# A nanobody at the surface of a DUF1811 family protein

The target, a DUF1811 family protein: MERRFSEMTPYELTQKIGEFTDKARKAEQMGMINELAVYERKIDMAKAYLMDPESFRPGQIYYVDDRAFKIDHMKGTFAWGTFENSEERHAYPISLLKKEKQ

The starting binder, a 117-residue nanobody: QVQLVESGGGLVQAGDSLRLSCAASGRTLSNVVMGWFRQAPGKERERVASILWSRGITDYADSVKGRFTISRDNAKRTLYLQMNTLKPEDTAVYYCAAMDDLVWSYWGQGTQVTVSS

The site is mostly helical and takes in two stretches of the target, Phe5 to Thr14 and Lys47 to Asp52. The binder's Val33, Ser50 and Leu52 gather around the target's Pro10, while its Val32, Arg55 and Asp59 hydrogen-bond to the target's backbone. CDR1, CDR2 and CDR3, the three binding loops, all take part.

Nothing here has been tested at the bench: the structures and all effects on binding are a model's predictions. Numbering runs sequentially along each chain and follows no antibody scheme. Each variant mutates the current lead, the best binder so far, and is compared with it.

## CDR2 and the surface around the target's Pro10

Does threonine in place of Ser50 compromise binding relative to the starting design?

Prediction: Yes, it does. Serine rests against the target's Pro10, whereas threonine hardly reaches it. The binder's Asp59 also loses its hydrogen bonds to the target's Thr9 and Tyr11 backbone, and framework Arg47 leaves that tyrosine. The added methyl group may disturb a close fit. The starting design remains the current lead.

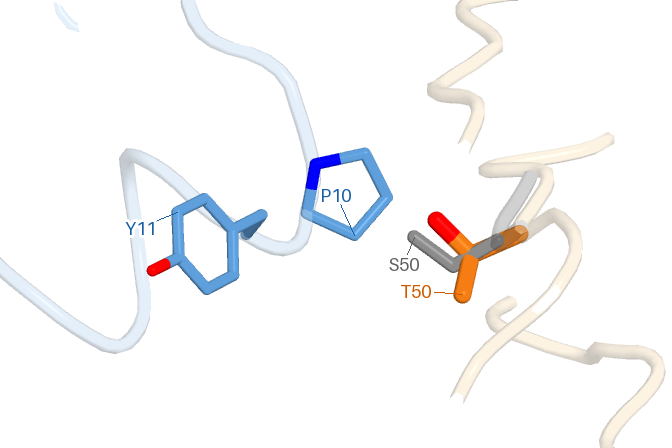
Threonine in place of Ser50 beside the target's Pro10 and Tyr11, with the old side chain gray, the new one orange and target residues blue. Throughout, dashed lines are the polar contacts of just the one model drawn; the discussion ignores those that don't recur across predictions.

How would binding shift with phenylalanine in place of Ser30, methionine in place of Ile51 and valine in place of Leu52?

Prediction: It would likely weaken sharply. Ser30 and Ile51 only graze the target, but Leu52 lies against its Pro10. Shorter valine might leave a gap there, though the variant has no reliable bound structure and no single mutation can be blamed.

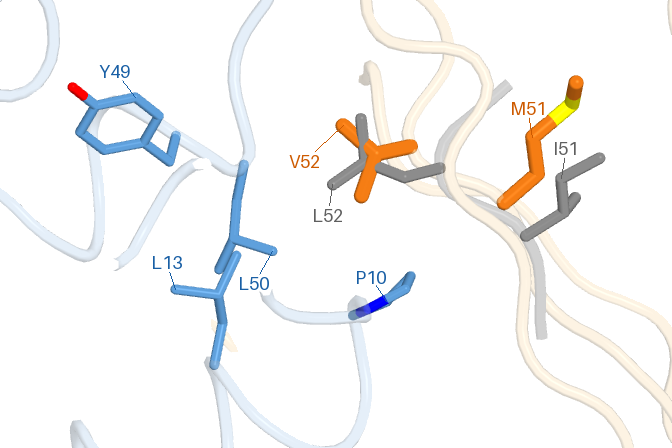
Valine in place of Leu52 and methionine in place of Ile51, with the target's Pro10 and Leu50.

Is it true that valine in place of Ile51 and arginine in place of Asp59 would leave binding unaffected?

Prediction: No, binding would drop steeply. Ile51 makes little contact, while Asp59 hydrogen-bonds to the target's Thr9 and Tyr11 backbone. Aspartate suits the exposed amide groups at the start of a helix, and positively charged arginine probably does not. The variant cannot be placed with confidence.

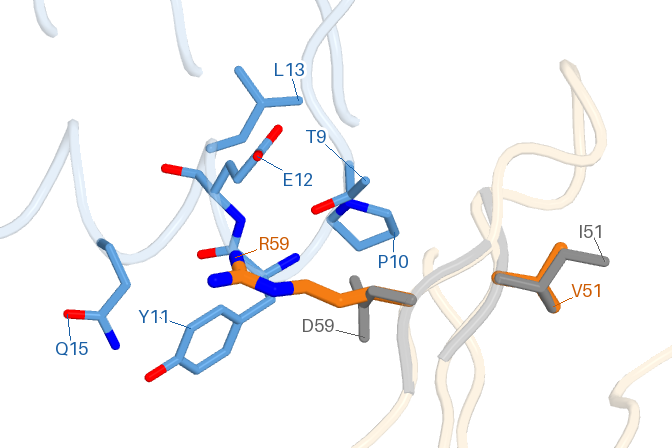
Arginine in place of Asp59 and valine in place of Ile51, overlaid on the earlier pose near the target's Thr9 and Tyr11.

## CDR1 and its neighbouring loops

Would you say that methionine in place of Val32, isoleucine in place of Leu52 and leucine in place of Met99 raise binding?

Prediction: They don't; they lower it greatly. In the current lead, Val32 meets the target's Leu50 through Asp52, Leu52 its Pro10, and Met99 its Thr14. The replacements are all hydrophobic too, yet no dependable complex emerges, suggesting that shape matters as well.

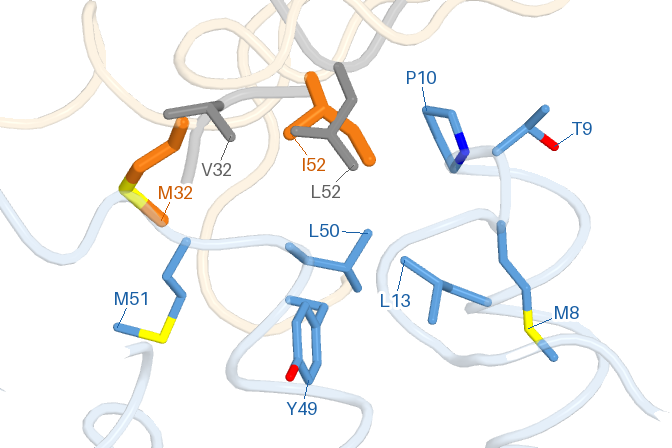
Methionine in place of Val32 and isoleucine in place of Leu52, with the target's Pro10, Leu50 and Met51.

Is binding compromised by threonine in place of Asn31, isoleucine in place of Val33 and phenylalanine in place of Leu102?

Prediction: Yes, severely. Before mutation, Asn31 hydrogen-bonds to the target's Leu50 backbone, Val33 touches its Pro10 and Leu50, and Leu102 touches its Ile17 and Lys47. Afterwards the binder's position is uncertain, so contacts cannot identify the cause.

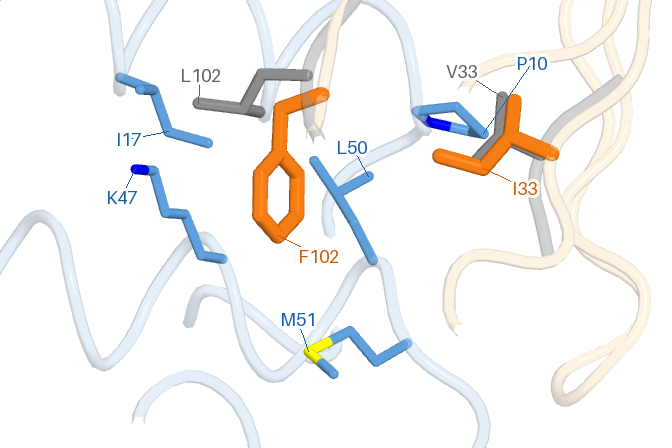
Phenylalanine in place of Leu102 and isoleucine in place of Val33, with the target's Pro10, Lys47 and Leu50.

What would happen to binding with tyrosine in place of Val33 and valine in place of Leu52?

Prediction: It would probably become much weaker. Both original side chains sit against the target's Pro10. A bulky ring at one position and a shorter chain at the other could spoil that shared fit, although there is no trustworthy structure to confirm it.

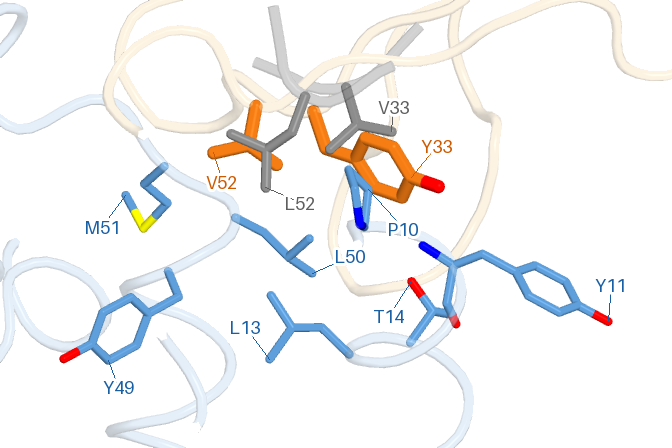
Tyrosine in place of Val33 and valine in place of Leu52, near the target's Pro10, Thr14 and Leu50.

Would binding be unaffected by leucine in place of Val33, serine in place of Ile57 and glycine in place of Leu102?

Prediction: No, it would fall a long way. Serine offers less surface than isoleucine to the target's Thr9, glycine has no side chain for its Ile17 and Lys47, and leucine may crowd its Pro10. With no settled pose, any of these could contribute.

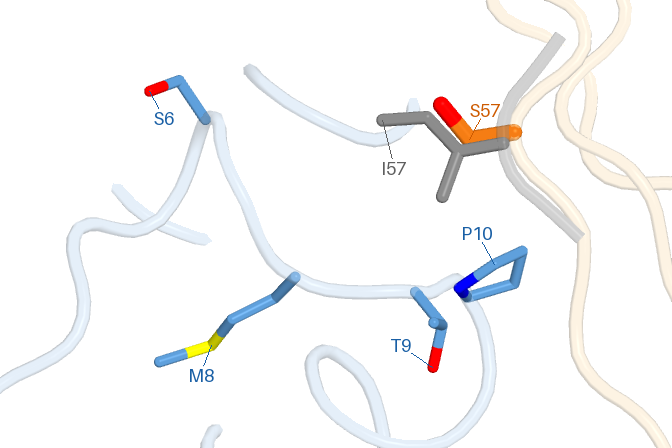
Serine in place of Ile57, overlaid on the earlier pose beside the target's Ser6, Met8, Thr9 and Pro10.

## Along CDR2

Does serine in place of Arg55 raise binding?

Prediction: It doesn't; it lowers it drastically. Arginine reaches the backbone of the target's Ser6 and Tyr49, linking the two stretches of the site through hydrogen bonds. Serine is presumably too short to do this, and the variant finds no convincing position on the target.

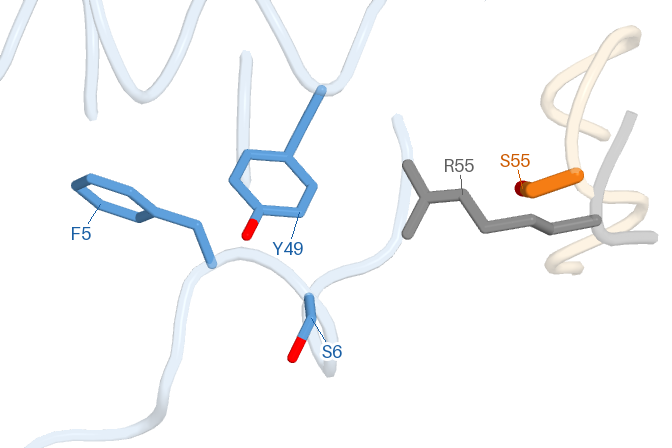
Serine in place of Arg55, with the target's Phe5, Ser6 and Tyr49.

Do asparagine in place of Asp59 and isoleucine in place of Leu102 compromise binding?

Prediction: Yes, heavily. Asparagine keeps aspartate's size but removes the charge beside the target's Thr9 and Tyr11, which may weaken the hydrogen bonds there. Isoleucine changes the branching next to the target's Ile17 and Lys47. The bound arrangement is unresolved, and this variant alone cannot separate the two.

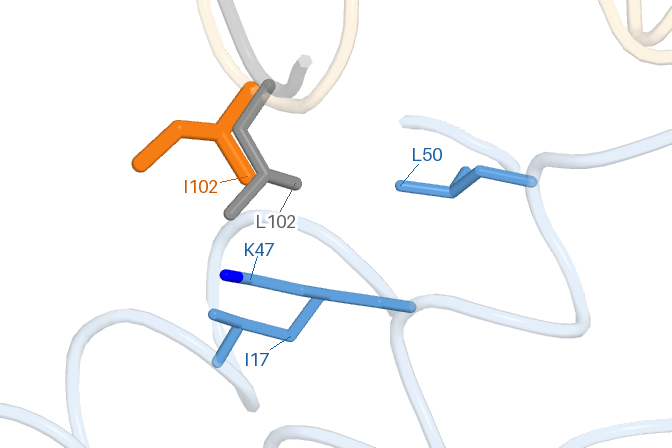
Isoleucine in place of Leu102, overlaid on the earlier pose with the target's Ile17, Lys47 and Leu50.

How would binding shift if the binder took on isoleucine in place of Ser50?

Prediction: It would likely weaken greatly. Serine fits against the target's Pro10, while isoleucine yields no credible complex. Since threonine hurts and larger isoleucine hurts more, space here is probably tight. The starting design is still the current lead.

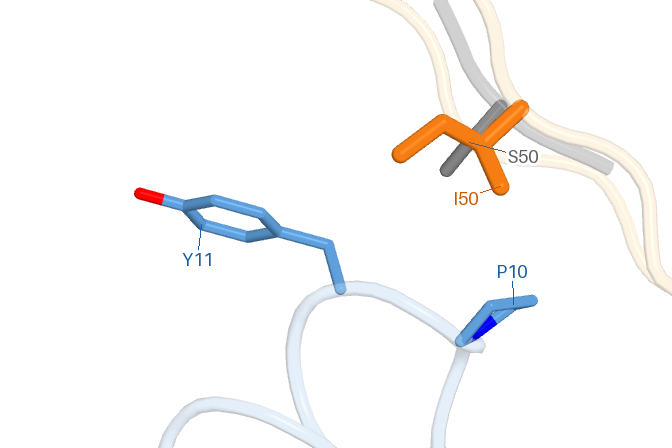
Isoleucine in place of Ser50, beside the target's Pro10 and Tyr11.

## The rim and the centre of the site

Is it true that aspartate in place of Ser30 and lysine in place of Ile57 would leave binding unchanged?

Prediction: No, binding would rise. Where serine only brushes the surface, Asp30 lies against the target's Met51 and forms a salt bridge with its Lys99. Position 57 trades the target's Thr9 for its Glu7. The binder's Arg55 gains packing against the target's Tyr49 but loses its hydrogen bond to that chain's Ser6. Complementary charges plausibly explain the gain, though neither mutation is isolated. Both enter the current lead.

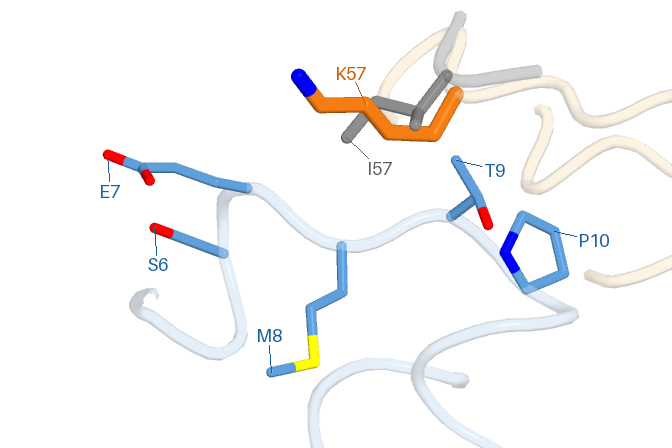
Lysine in place of Ile57, with the target's Ser6 through Pro10, including Glu7.

Can proline in place of Thr28, threonine in place of Leu52 and asparagine in place of Asp59 raise binding?

Prediction: No, they lower it sharply. Thr28 has no lasting contact, but Leu52 now touches the target's Pro10 and Leu50, and Asp59 still bonds to its Thr9 and Tyr11. Losing hydrophobic surface or charge could be costly, though the variant's placement is too uncertain to tell.

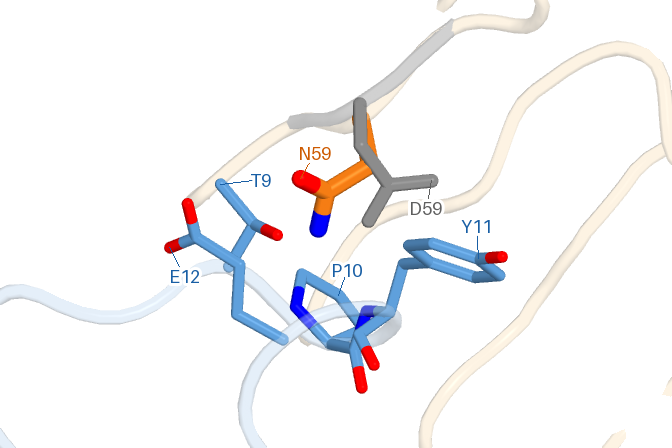
Asparagine in place of Asp59, overlaid on the earlier pose beside the target's Thr9 through Glu12.

Do tyrosine in place of Ile51, asparagine in place of Thr58 and isoleucine in place of Leu102 compromise binding relative to the current lead?

Prediction: No, they improve it. Positions 51 and 58 still only skim the target, and Ile102 keeps leucine's partners, the target's Ile17 and Lys47, so these contacts do not explain the gain. Elsewhere, the binder's Arg55 settles against the target's Ser6 and regains that backbone hydrogen bond, while Asp59 adds contact with the target's Pro10. A subtle adjustment of CDR2 may be responsible. All three mutations are carried forward.

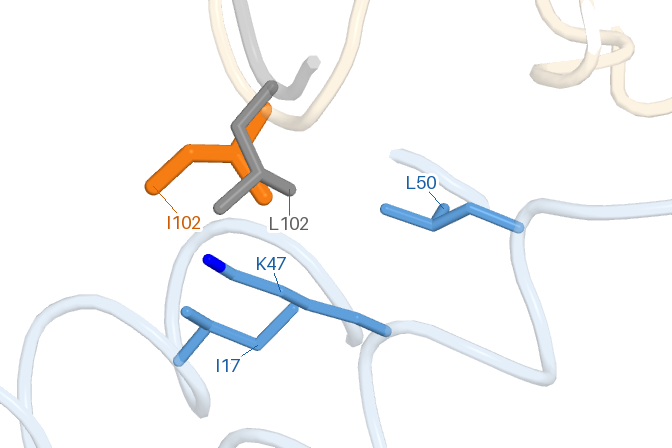
Isoleucine in place of Leu102, with the target's Ile17, Lys47 and Leu50.

## CDR3 and CDR1 around the target's Leu50

How would binding respond to glutamate in place of Asp59 and arginine in place of Ile102?

Prediction: It would probably weaken a great deal. Glutamate keeps the charge but may be too long for aspartate's bonds to the target's Thr9 and Tyr11. Arginine brings positive charge where isoleucine meets the target's Ile17 and Lys47. Without a reliable complex, both explanations remain tentative.

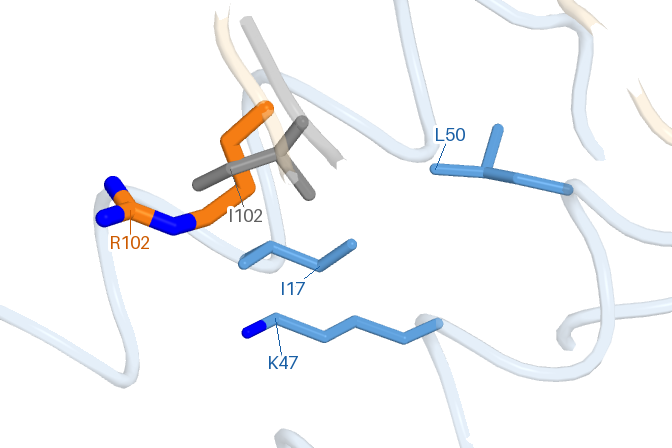
Arginine in place of Ile102, overlaid on the earlier pose near the target's Ile17, Lys47 and Leu50.

Would glutamate in place of Asp30 and threonine in place of Val33 leave binding as it is?

Prediction: No, binding would drop steeply. Glu30 loses aspartate's salt bridge to the target's Lys99 and its contact with that chain's Met51. Thr33 keeps the target's Pro10 but gives up its Leu50, and the binder's Val32 loses its backbone hydrogen bond to that leucine. Together, two conservative mutations appear to loosen CDR1.

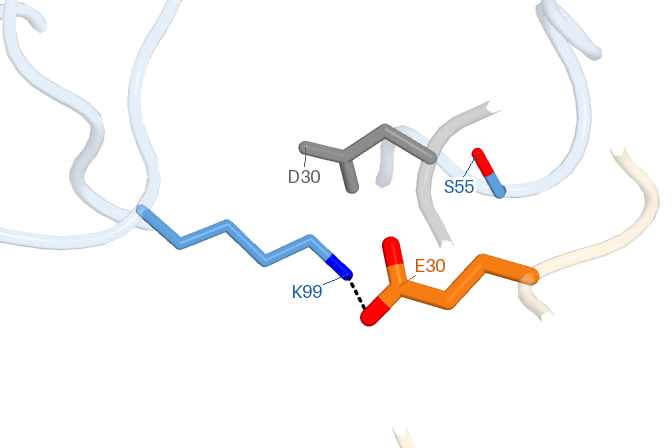
Glutamate in place of Asp30, with the old binder overlaid on the new pose and the target's Ser55 and Lys99.

Would you say that phenylalanine in place of Ile102 raises binding?

Prediction: It does. The ring keeps the target's Lys47 and exchanges its Ile17 for its Leu50 and Met51, and the binder's Met99 also reaches that leucine. This broader hydrophobic contact seems to outweigh the loss of the binder's Asp101 salt bridge to the target's Lys47 and of Asp30's contact with the target's Met51. Phe102 joins the current lead, so its earlier poor showing probably reflects the accompanying mutations or the different background.

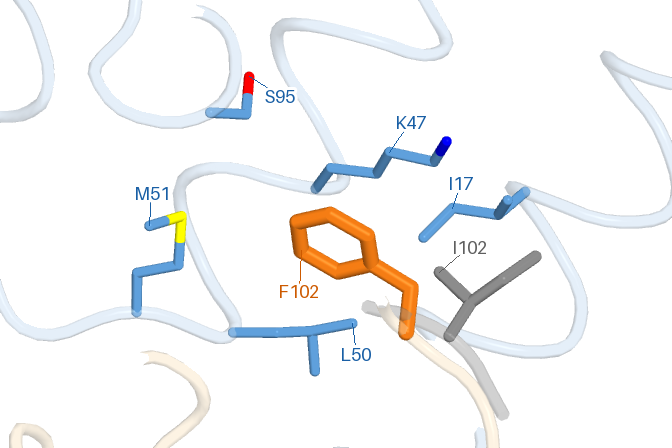
Phenylalanine in place of Ile102, with the target's Ile17, Lys47, Leu50, Met51 and Ser95.

Does leucine in place of Asn31 compromise binding?

Prediction: Yes, it does. By now Asn31 only grazes the target, and leucine makes no steady contact, but the neighbours suffer. Asp30 loses its salt bridge to the target's Lys99, and Val32 its backbone bond to the target's Leu50. New hydrogen bonds from the binder's Ser54 and Arg55 to the target's backbone apparently fail to compensate. Asparagine may help hold CDR1 in shape.

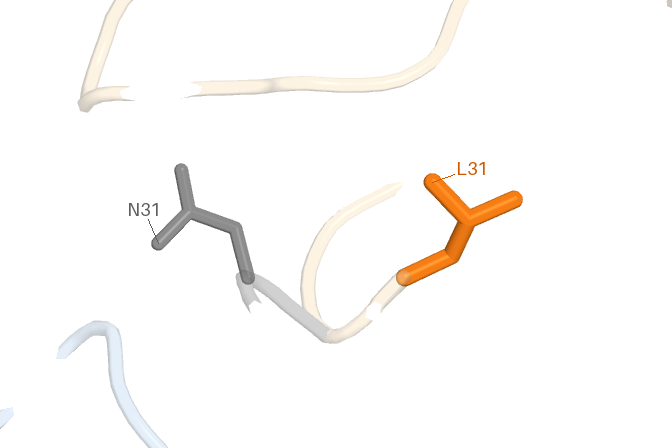
Leucine in place of Asn31, with the old binder overlaid on the new pose and no target residue near enough to draw.

## The binder's Leu52 and its surroundings

How would binding shift with asparagine in place of Asp30, isoleucine in place of Leu52 and glycine in place of Arg55?

Prediction: It would likely be far weaker. The mutations remove the charge paired with the target's Lys99, reshape the side chain on its Pro10 and Leu50, and delete the one reaching its Ser6 and Tyr49. No clear pose results. Losing arginine could suffice, judging from serine at that position.

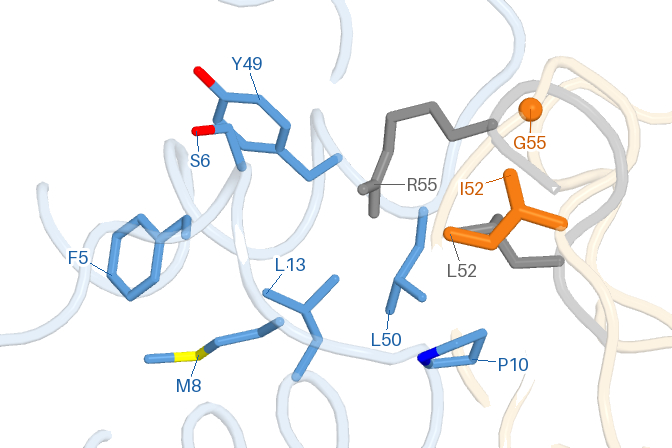
Isoleucine in place of Leu52 and glycine in place of Arg55, with the target's Ser6, Pro10, Tyr49 and Leu50.

Is it true that glutamate in place of Tyr51, phenylalanine in place of Leu52 and proline in place of Lys57 would leave binding unaffected?

Prediction: No, binding would fall sharply. Phe52 adds the target's Thr9 and Leu13 to leucine's contacts, but Pro57 loses the target's Glu7 and Glu51 has no steady partner. The binder shifts, bringing its Trp53 against the target's Met51 and Asp52 while breaking its Asp30 salt bridge and Val32 backbone bond. New contacts seem to come at the expense of the overall fit.

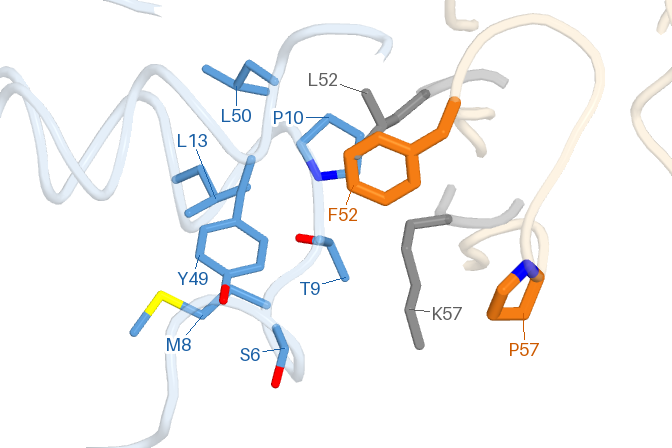
Phenylalanine in place of Leu52 and proline in place of Lys57, with the target's Thr9, Pro10, Leu13 and Leu50.

## The whole interface

The best design carries Asp30, Tyr51, Lys57, Asn58 and Phe102, and is predicted to bind far better than the starting nanobody.

Its sequence: QVQLVESGGGLVQAGDSLRLSCAASGRTLDNVVMGWFRQAPGKERERVASYLWSRGKNDYADSVKGRFTISRDNAKRTLYLQMNTLKPEDTAVYYCAAMDDFVWSYWGQGTQVTVSS

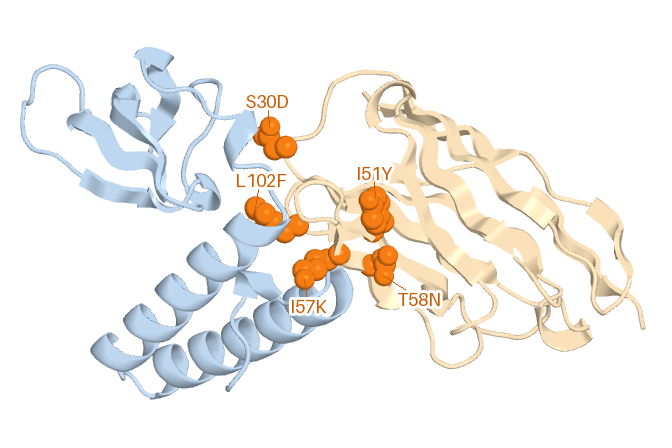
The whole final complex, with the target pale blue, the binder pale orange and side chains that differ from the start as orange spheres.

What does this target want from a binder? Around its Pro10, the predictions favor a small serine at binder position 50, with hydrophobic Val33 and Leu52 alongside. For the target's backbone, they favor hydrogen bonds from long Arg55, short acidic Asp59 and the main chain of Val32. They also favor an aromatic ring at 102 against the target's Lys47, Leu50 and Met51 and, as a pair, Asp30 and Lys57 facing the target's Lys99 and Glu7.

Single mutations argue against enlarging the binder's Ser50, shortening Arg55 or putting leucine in place of Asn31. Every variant that alters its Val33, Leu52 or Asp59 is predicted to bind far worse, although each carries other mutations too. Overall, the predictions favor adding complementary charge and hydrophobic contact while preserving the close fit at the target's Pro10 and the backbone bond at its Leu50.